The target was a DUF465 domain-containing protein from Alphaproteobacteria.

Target sequence: MGLNGIVERLDKYQKRVASGRAEKIKPHHIQKAIEKLTAKEVELVAELAGVTKPSKRLRFEEKISMIQKQVERAKWLAQQI

Starting antibody Fv, numbered sequentially along each chain: VH: EVQLQESGPSLVKPSQTLSLTCSVTGDSITSNSWSWIRKFPGNKLEYMGYILDIGLPFYHPSLKSRISITRDTSKNQYYLQLNSVTTEDTATYYCASSTGKVWGAGTTVTVSS VL: DIVLTQSPATLSVTPGDSVSLSCRASQSVSLPLHWYQQKSHESPRLLIKYASILVSGIPSRFSGSGSGTDFTLSINSVETEDFGMYFCQQTYGLPYTFGGGTKLEIK

Computed backbone of the complex, before any changes:
Amino acid sequence: MGLNGIVERLDKYQKRVASGRAEKIKPHHIQKAIEKLTAKEVELVAELAGVTKPSKRLRFEEKISMIQKQVERAKWLAQQI
Amino acid sequence: EVQLQESGPSLVKPSQTLSLTCSVTGDSITSNSWSWIRKFPGNKLEYMGYILDIGLPFYHPSLKSRISITRDTSKNQYYLQLNSVTTEDTATYYCASSTGKVWGAGTTVTVSS
Amino acid sequence: DIVLTQSPATLSVTPGDSVSLSCRASQSVSLPLHWYQQKSHESPRLLIKYASILVSGIPSRFSGSGSGTDFTLSINSVETEDFGMYFCQQTYGLPYTFGGGTKLEIK
Repeated sequence: MGLNGIVERLDKYQKRVASGRAEKIKPHHIQKAIEKLTAKEVELVAELAGVTKPSKRLRFEEKISMIQKQVERAKWLAQQI
Repeated sequence: EVQLQESGPSLVKPSQTLSLTCSVTGDSITSNSWSWIRKFPGNKLEYMGYILDIGLPFYHPSLKSRISITRDTSKNQYYLQLNSVTTEDTATYYCASSTGKVWGAGTTVTVSS
Repeated sequence: DIVLTQSPATLSVTPGDSVSLSCRASQSVSLPLHWYQQKSHESPRLLIKYASILVSGIPSRFSGSGSGTDFTLSINSVETEDFGMYFCQQTYGLPYTFGGGTKLEIK
């Protein structure tokens, strides 16, 4: 499952929590999402260390920021179930 | 040039509710996640929780039964409520961006009868 | 909870000395390990993110290294404005935790 697929799954889970249907969300699906997102974040942070061109650095930083937000949302979801 | 400022009482009695406000300027509170952190006497820091850019809060498990983090987007403020305080809640309270890049100046709250 | 143990608790130095501060995690935290400085009567200031990335505006005499369980903050040629408290923080596992701090003081 790619990054976009993880984001779509988290979107679905958030809607379930908002509608009171959180009991259908399995904890291991959220934990797997956290692990995959964290691994991607760490990978991009390591790659950023070698990036010197300002426009490329900005694009990396934006992607890292988006992944960080998804990790925080996944952790929030884990607390709801 | 994002700036954060805590406000609220400096003295709260045991068993009461501690309520703090963080006022955010230079950015919309809907653009980031925002945190509450406290520093106890003796220099011990505790991460209390955050509120997501979409307004949903996360809490430290040890505080979950008595903490609330909320926001008012029209005022560009977010809030901490901590119920049933004891002297062990005496600390300096900080609001911060969840990345840790911007912090408020901190507000010292003493819980004493 | 992931415990971060900082050592030494206090480090007394003369300006111009080079120093290393240790942060050891009770279990692996990979790279989401951050370093803060807090001077008297100030709020914390982020110095290093993700173990080794220097934050914009922080002097290049600060550097970070490590991964997993053992992390180091280094200050090359300490300046008088560097005295204060230093904390590590992990954001790998819930709940997020801070180390107990290292006080850097003038000898």

All structures and binding effects here were computed, and however plausible, they remain unmeasured predictions.

The first trial changed light Thr91 to Asn, where the backbone hydrogen-bonded to target Lys75. The binding prediction was essentially no change from the reference, the best design so far and here the starting one. Asn kept the bond, as a backbone contact would allow. Like every mutation that brought no gain, it was set aside.

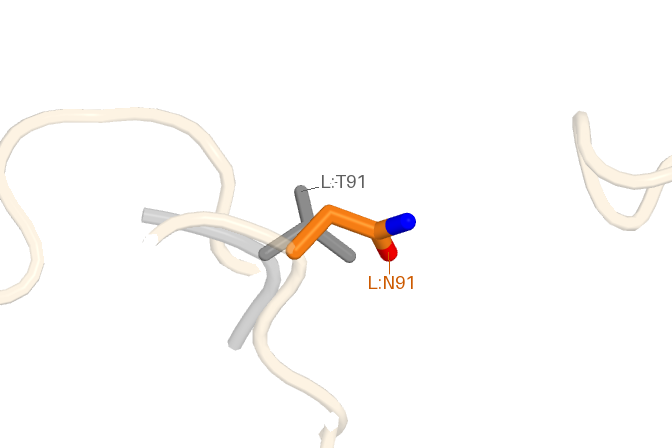
Light Thr91 to Asn, with no target residue near enough to draw; close-ups show old side chains gray, new ones orange and target residues blue. Dashes in these pictures mark polar contacts in a single prediction; only those that persist from model to model count as bonds in the text.

Trial 2 combined light Tyr50 to Asp with light Tyr96 to Arg. Tyr50 had hydrogen-bonded to target Glu41 and Gln68 and rested against Glu41 and Val45, while Tyr96 lay against target Lys75. The variant was expected to fall far short of the reference. No reliable pose emerged, but both mutations plausibly traded aromatic packing for repulsion between like charges.

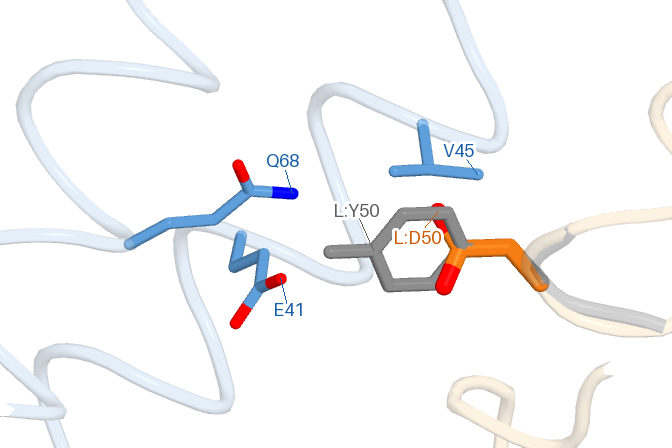
Light Tyr50 to Asp, laid onto the earlier pose, with target Glu41, Val45 and Gln68.

Trial 3 changed heavy Leu52 to Asp, where the leucine nestled against target Glu72, Arg73 and Trp76. Predicted binding was sharply down. The complex could not be modelled confidently. Burying a carboxylate beside Glu72, in place of a hydrophobic side chain, was probably costly.

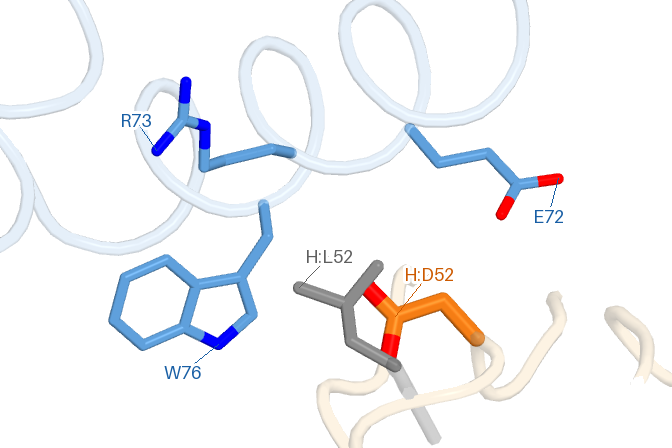
Heavy Leu52 to Asp, with target Glu72, Arg73 and Trp76.

Trial 4 changed heavy Ser33 to Ala, at a position that only grazed target Glu72. With this mutation, recognition was predicted to continue about as before. Ala grazed Glu72 too, suggesting that the hydroxyl had contributed little.

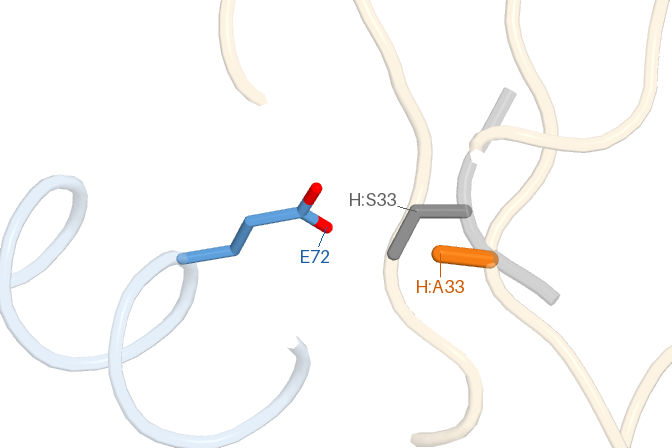
Heavy Ser33 to Ala, with target Glu72.

Trial 5 paired light Ser30 to Ile with light Leu31 to Tyr. Ser30 had brushed target Val42, and Leu31 had packed against it. The resulting antibody was predicted to bind more loosely. Ile30 found no stable contact and Tyr31 still met Val42, so the added bulk apparently bought nothing, though the contacts did not explain the loss.

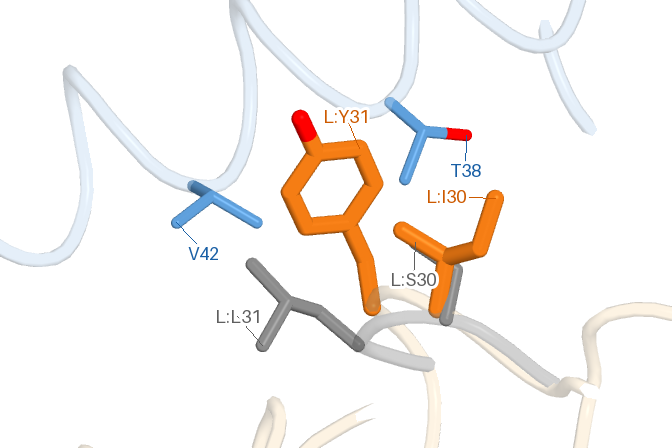
Light Leu31 to Tyr and Ser30 to Ile, with target Thr38 and Val42 and the old binder laid onto the new pose.

Trial 6 changed light Pro32 to Leu, where the proline made only glancing contact with target Val42. The variant was predicted to bind much more strongly than the reference. Leu32 packed against target Thr38, and heavy Phe58 gained contact with target Lys75. The longer hydrophobic side chain probably filled space that proline could not reach. This became the reference.

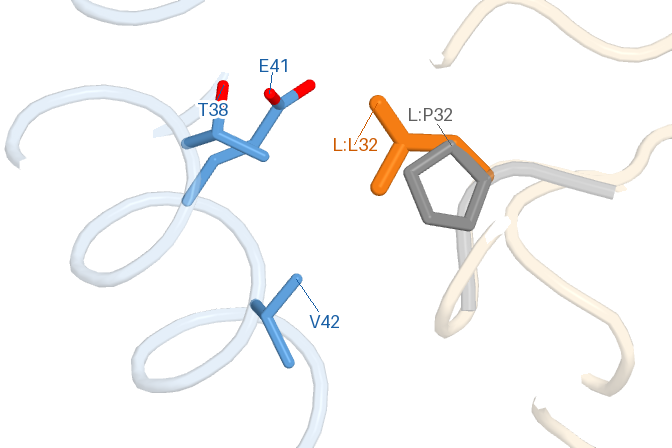
Light Pro32 to Leu, with target Thr38, Glu41 and Val42.

Trial 7 made three mutations: heavy Tyr50 to Gly, heavy Phe58 to Tyr and light Tyr92 to Ile. On the target, Tyr50 had packed against Glu72 and bonded to its backbone, Phe58 had met Lys75 and Gln79, and Tyr92 had touched Thr38 while its backbone bonded to Lys75. The computed verdict was little change. Gly50 lost contact, Tyr58 touched only lightly, and Ile92 retained just the backbone bond. Either the lost contacts mattered little or the mutations offset one another.

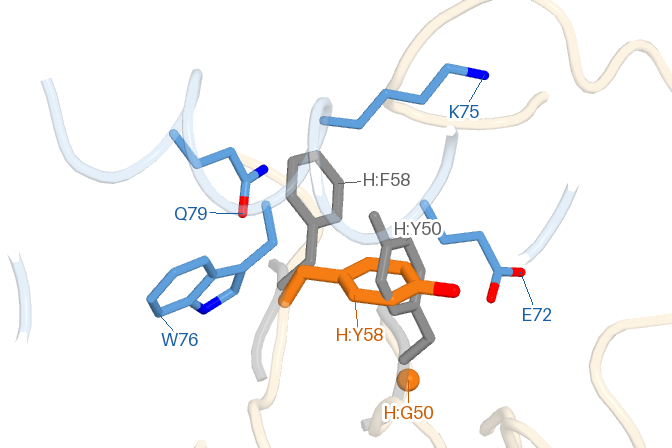
Heavy Phe58 to Tyr and Tyr50 to Gly, with target Glu72, Lys75, Trp76 and Gln79.

Trial 8 tried heavy Tyr50 to Trp and light Tyr92 to Asp, revisiting the contacts with target Glu72, Thr38 and Lys75. The variant was expected to roughly equal the reference. Trp50 packed against Glu72 without a hydrogen bond, and Asp92 kept the backbone bond to Lys75. Neither tyrosine seemed essential.

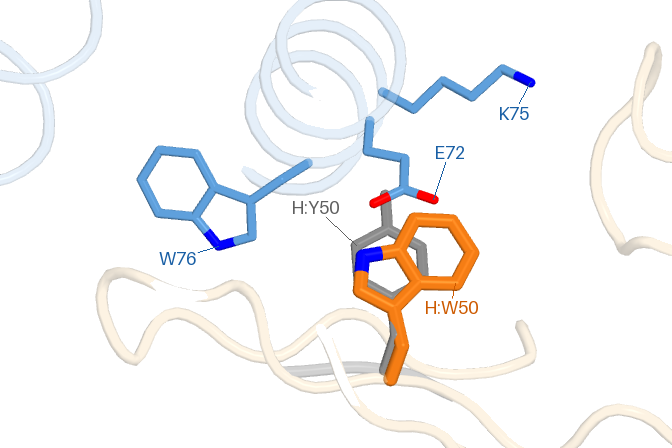
Heavy Tyr50 to Trp, with target Glu72, Lys75 and Trp76.

Trial 9 combined heavy Ser31 to Gln, heavy Pro57 to His and light Tyr92 to Glu. The old residues had made backbone hydrogen bonds to target Lys69, Trp76 and Lys75, respectively. Modelled binding dropped steeply. Gln31 and Glu92 preserved their bonds, but His57 merely skimmed Trp76, and heavy Tyr59 lost its backbone bond to target Gln79. Proline may have held this loop in shape, although its mutation was never tested alone.

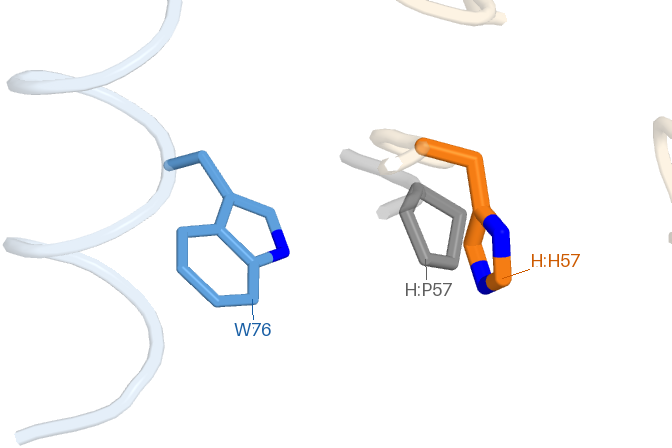
Heavy Pro57 to His, with target Trp76.

Trial 10 joined heavy Asp53 to Tyr with light Leu31 to Phe. Asp53 had formed a salt bridge with target Lys69, and Leu31 now lay against target Val42 and Val45. Recognition was predicted to deteriorate greatly. Tyr53 packed against Lys69 and hydrogen-bonded to target Gln70, while Phe31 retained only Val42. The lost charge pair, a poorer fit over the valines, or both could have been responsible.

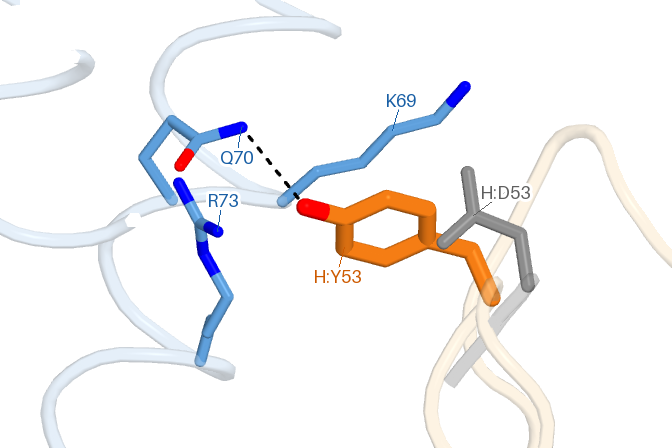
Heavy Asp53 to Tyr, with target Lys69, Gln70 and Arg73.

Trial 11 brought together heavy Phe58 to Tyr and light Thr91 to Asn. Phe58 had rested against target Lys75 and Gln79, and the Thr91 backbone had bonded to Lys75. With both in place, the antibody was predicted to bind more tightly. Tyr58 packed against Gln79 and Asn91 kept the bond, but no new contact explained the gain. Each mutation had appeared in a neutral trial, so context may have mattered. Both entered the reference.

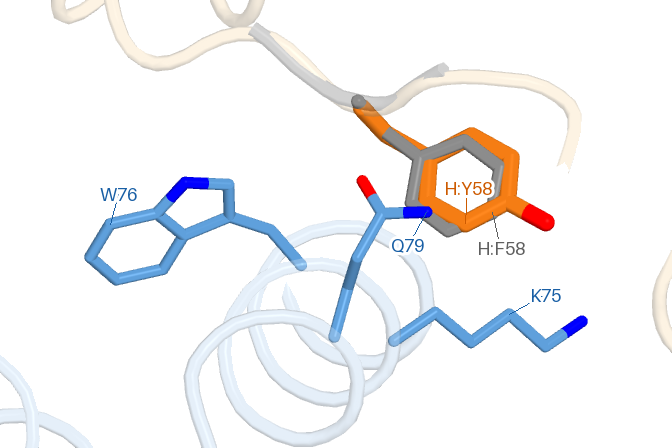
Heavy Phe58 to Tyr, with target Lys75, Trp76 and Gln79.

Trial 12 changed heavy Tyr58 to Pro and heavy Ser98 to Asn. Tyr58 had leaned on target Gln79, while Ser98 had brushed target Glu72. The variant was modelled as binding about as strongly as the reference. Both new residues touched only lightly, and heavy Lys64 let go of Gln79. New packing by heavy Leu52, heavy Ile54 and light Leu94 may have compensated.

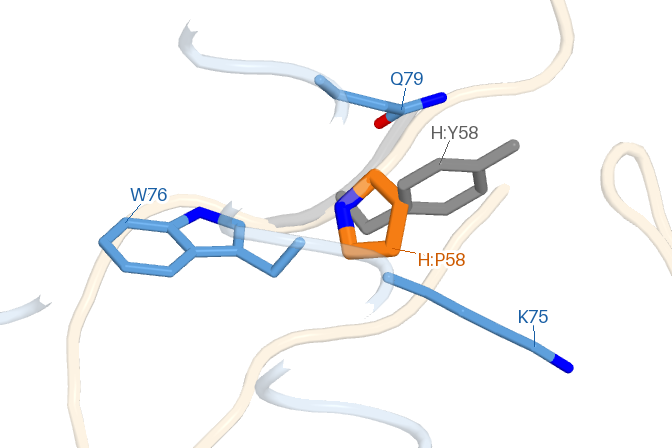
Heavy Tyr58 to Pro, with target Lys75, Trp76 and Gln79.

Trial 13 made three heavy-chain mutations: Leu56 to His, Tyr58 to Arg and Tyr59 to Asn. Leu56 had packed against target Gln14 and Trp76, and both tyrosines had engaged target Gln79, Tyr59 through its backbone. The binding prediction was a loss. His56 retained Trp76, and Arg58 met Trp76 and hydrogen-bonded to Gln79. However, Asn59 disengaged, and heavy Asp53 and Lys64 lost their bonds to target Lys69 and Gln79, perhaps because the loop had shifted.

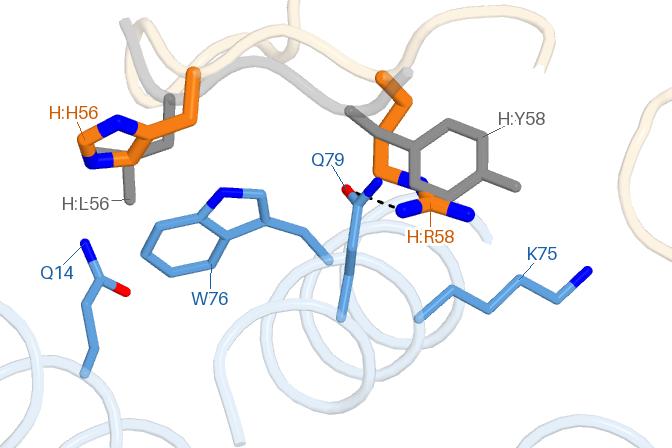
Heavy Tyr58 to Arg and Leu56 to His, with target Gln14, Lys75, Trp76 and Gln79.

Trial 14 paired heavy Asp53 to Leu with heavy Tyr59 to Glu, at the salt bridge to target Lys69 and the backbone bond to target Gln79. The variant was expected to fall well below the reference. Leu53 could only pack against Lys69, Glu59 scarcely reached Gln79, and heavy Lys64 lost Gln79 too. As in trial 10, packing apparently could not replace the charge pair, though again a second mutation clouded the cause.

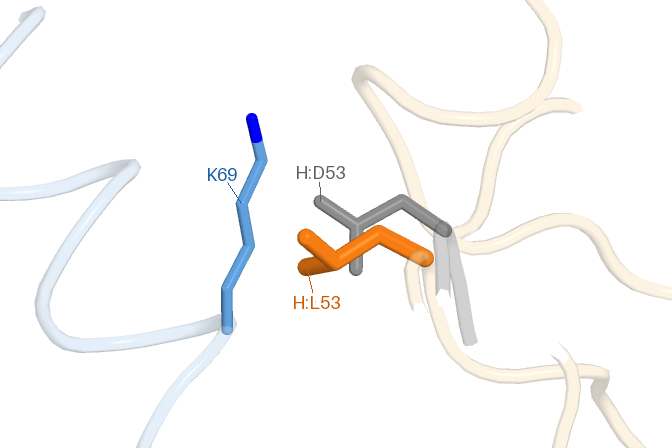
Heavy Asp53 to Leu, with target Lys69.

Trial 15 changed heavy Ile54 to Leu, where the isoleucine lightly touched target Gln14 and Arg73. Predicted binding was flat. Leu54 brushed only Gln14, consistent with a peripheral position indifferent to this change of branching.

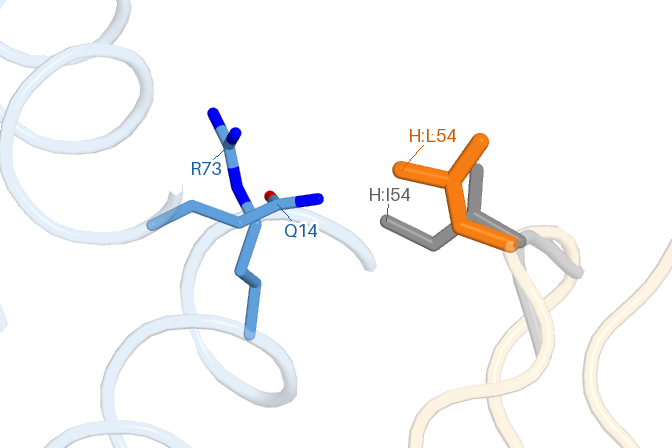
Heavy Ile54 to Leu, with target Gln14 and Arg73.

Trial 16 changed heavy Tyr50 to Asn, where the tyrosine still lay against target Glu72 and bonded to its backbone. Recognition was predicted to remain much the same. Asn50 hydrogen-bonded to the Glu72 side chain instead. Together with the Gly and Trp variants, this suggested a permissive position.

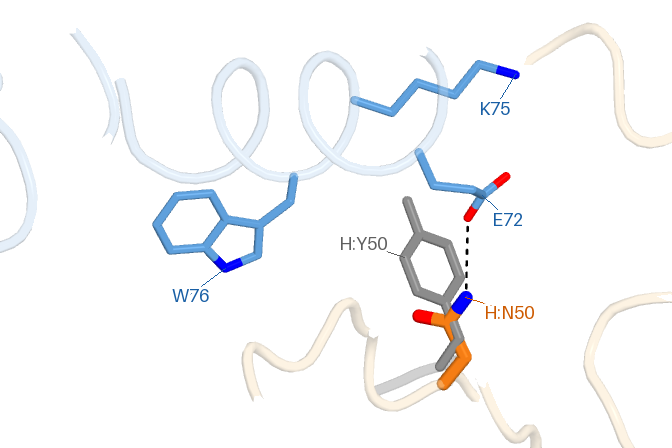
Heavy Tyr50 to Asn, with target Glu72, Lys75 and Trp76.

Trial 17 combined heavy Leu56 to Gly, light Ser30 to Leu and light Leu94 to Ile. On the target, Leu56 had covered Gln14 and Trp76, Ser30 had grazed Val42, and Leu94 had packed against Lys75. This antibody was predicted to bind more tightly. Leu30 packed against Val42 and Ile94 stayed on Lys75. Gly56 hardly touched Trp76, but heavy Leu52 and Ile54 settled against it, and Ile54 also met Gln14. Glycine may have made room for them, though no mutation was isolated. All three were kept.

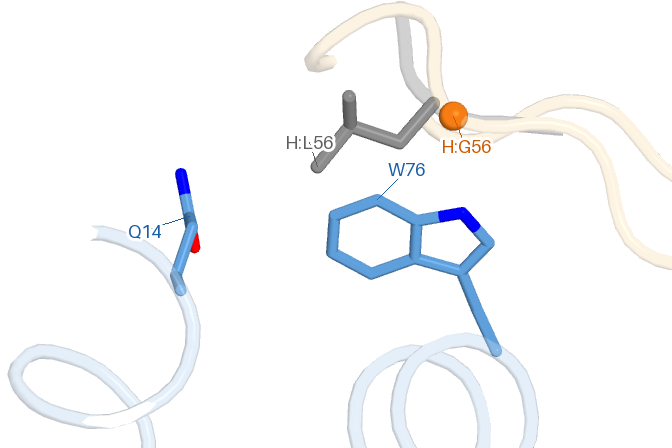
Heavy Leu56 to Gly, with target Gln14 and Trp76.

This was the best design overall, predicted to bind far better than the start, with a confidently modelled interface. It carried heavy Gly56 and Tyr58 and light Leu30, Leu32, Asn91 and Ile94.

Final sequence: VH: EVQLQESGPSLVKPSQTLSLTCSVTGDSITSNSWSWIRKFPGNKLEYMGYILDIGGPYYHPSLKSRISITRDTSKNQYYLQLNSVTTEDTATYYCASSTGKVWGAGTTVTVSS VL: DIVLTQSPATLSVTPGDSVSLSCRASQSVLLLLHWYQQKSHESPRLLIKYASILVSGIPSRFSGSGSGTDFTLSINSVETEDFGMYFCQQNYGIPYTFGGGTKLEIK

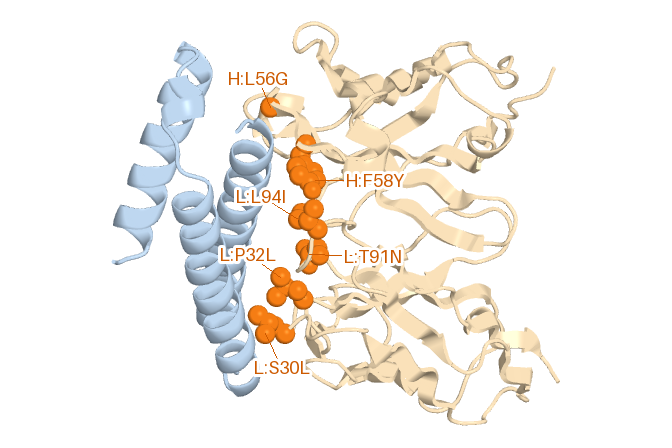
The final complex, with the target pale blue, the binder pale orange and side chains differing from the start as orange spheres.

The predictions favored aliphatic side chains against the target's helical surface at Thr38, Val42 and Val45, supplied by leucines at light 30, 31 and 32. Leu32 was the only mutation that brought a predicted gain alone. They also favored hydrophobic heavy Leu52 and Ile54 around target Trp76, acidic heavy Asp53 opposite target Lys69, and tyrosines at light 50 and 96 against target Glu41 and Lys75. Target Lys75 and Gln79 accepted packing and hydrogen bonds from the antibody backbone, while heavy 50 appeared to allow varied side chains.

The predictions argued most clearly against Asp at heavy 52. On the weaker evidence of combined mutations, they also disfavored like charges facing target Glu41 or Lys75 from light 50 or 96, aromatics at light 31, and replacing heavy Asp53, Pro57 or Tyr59.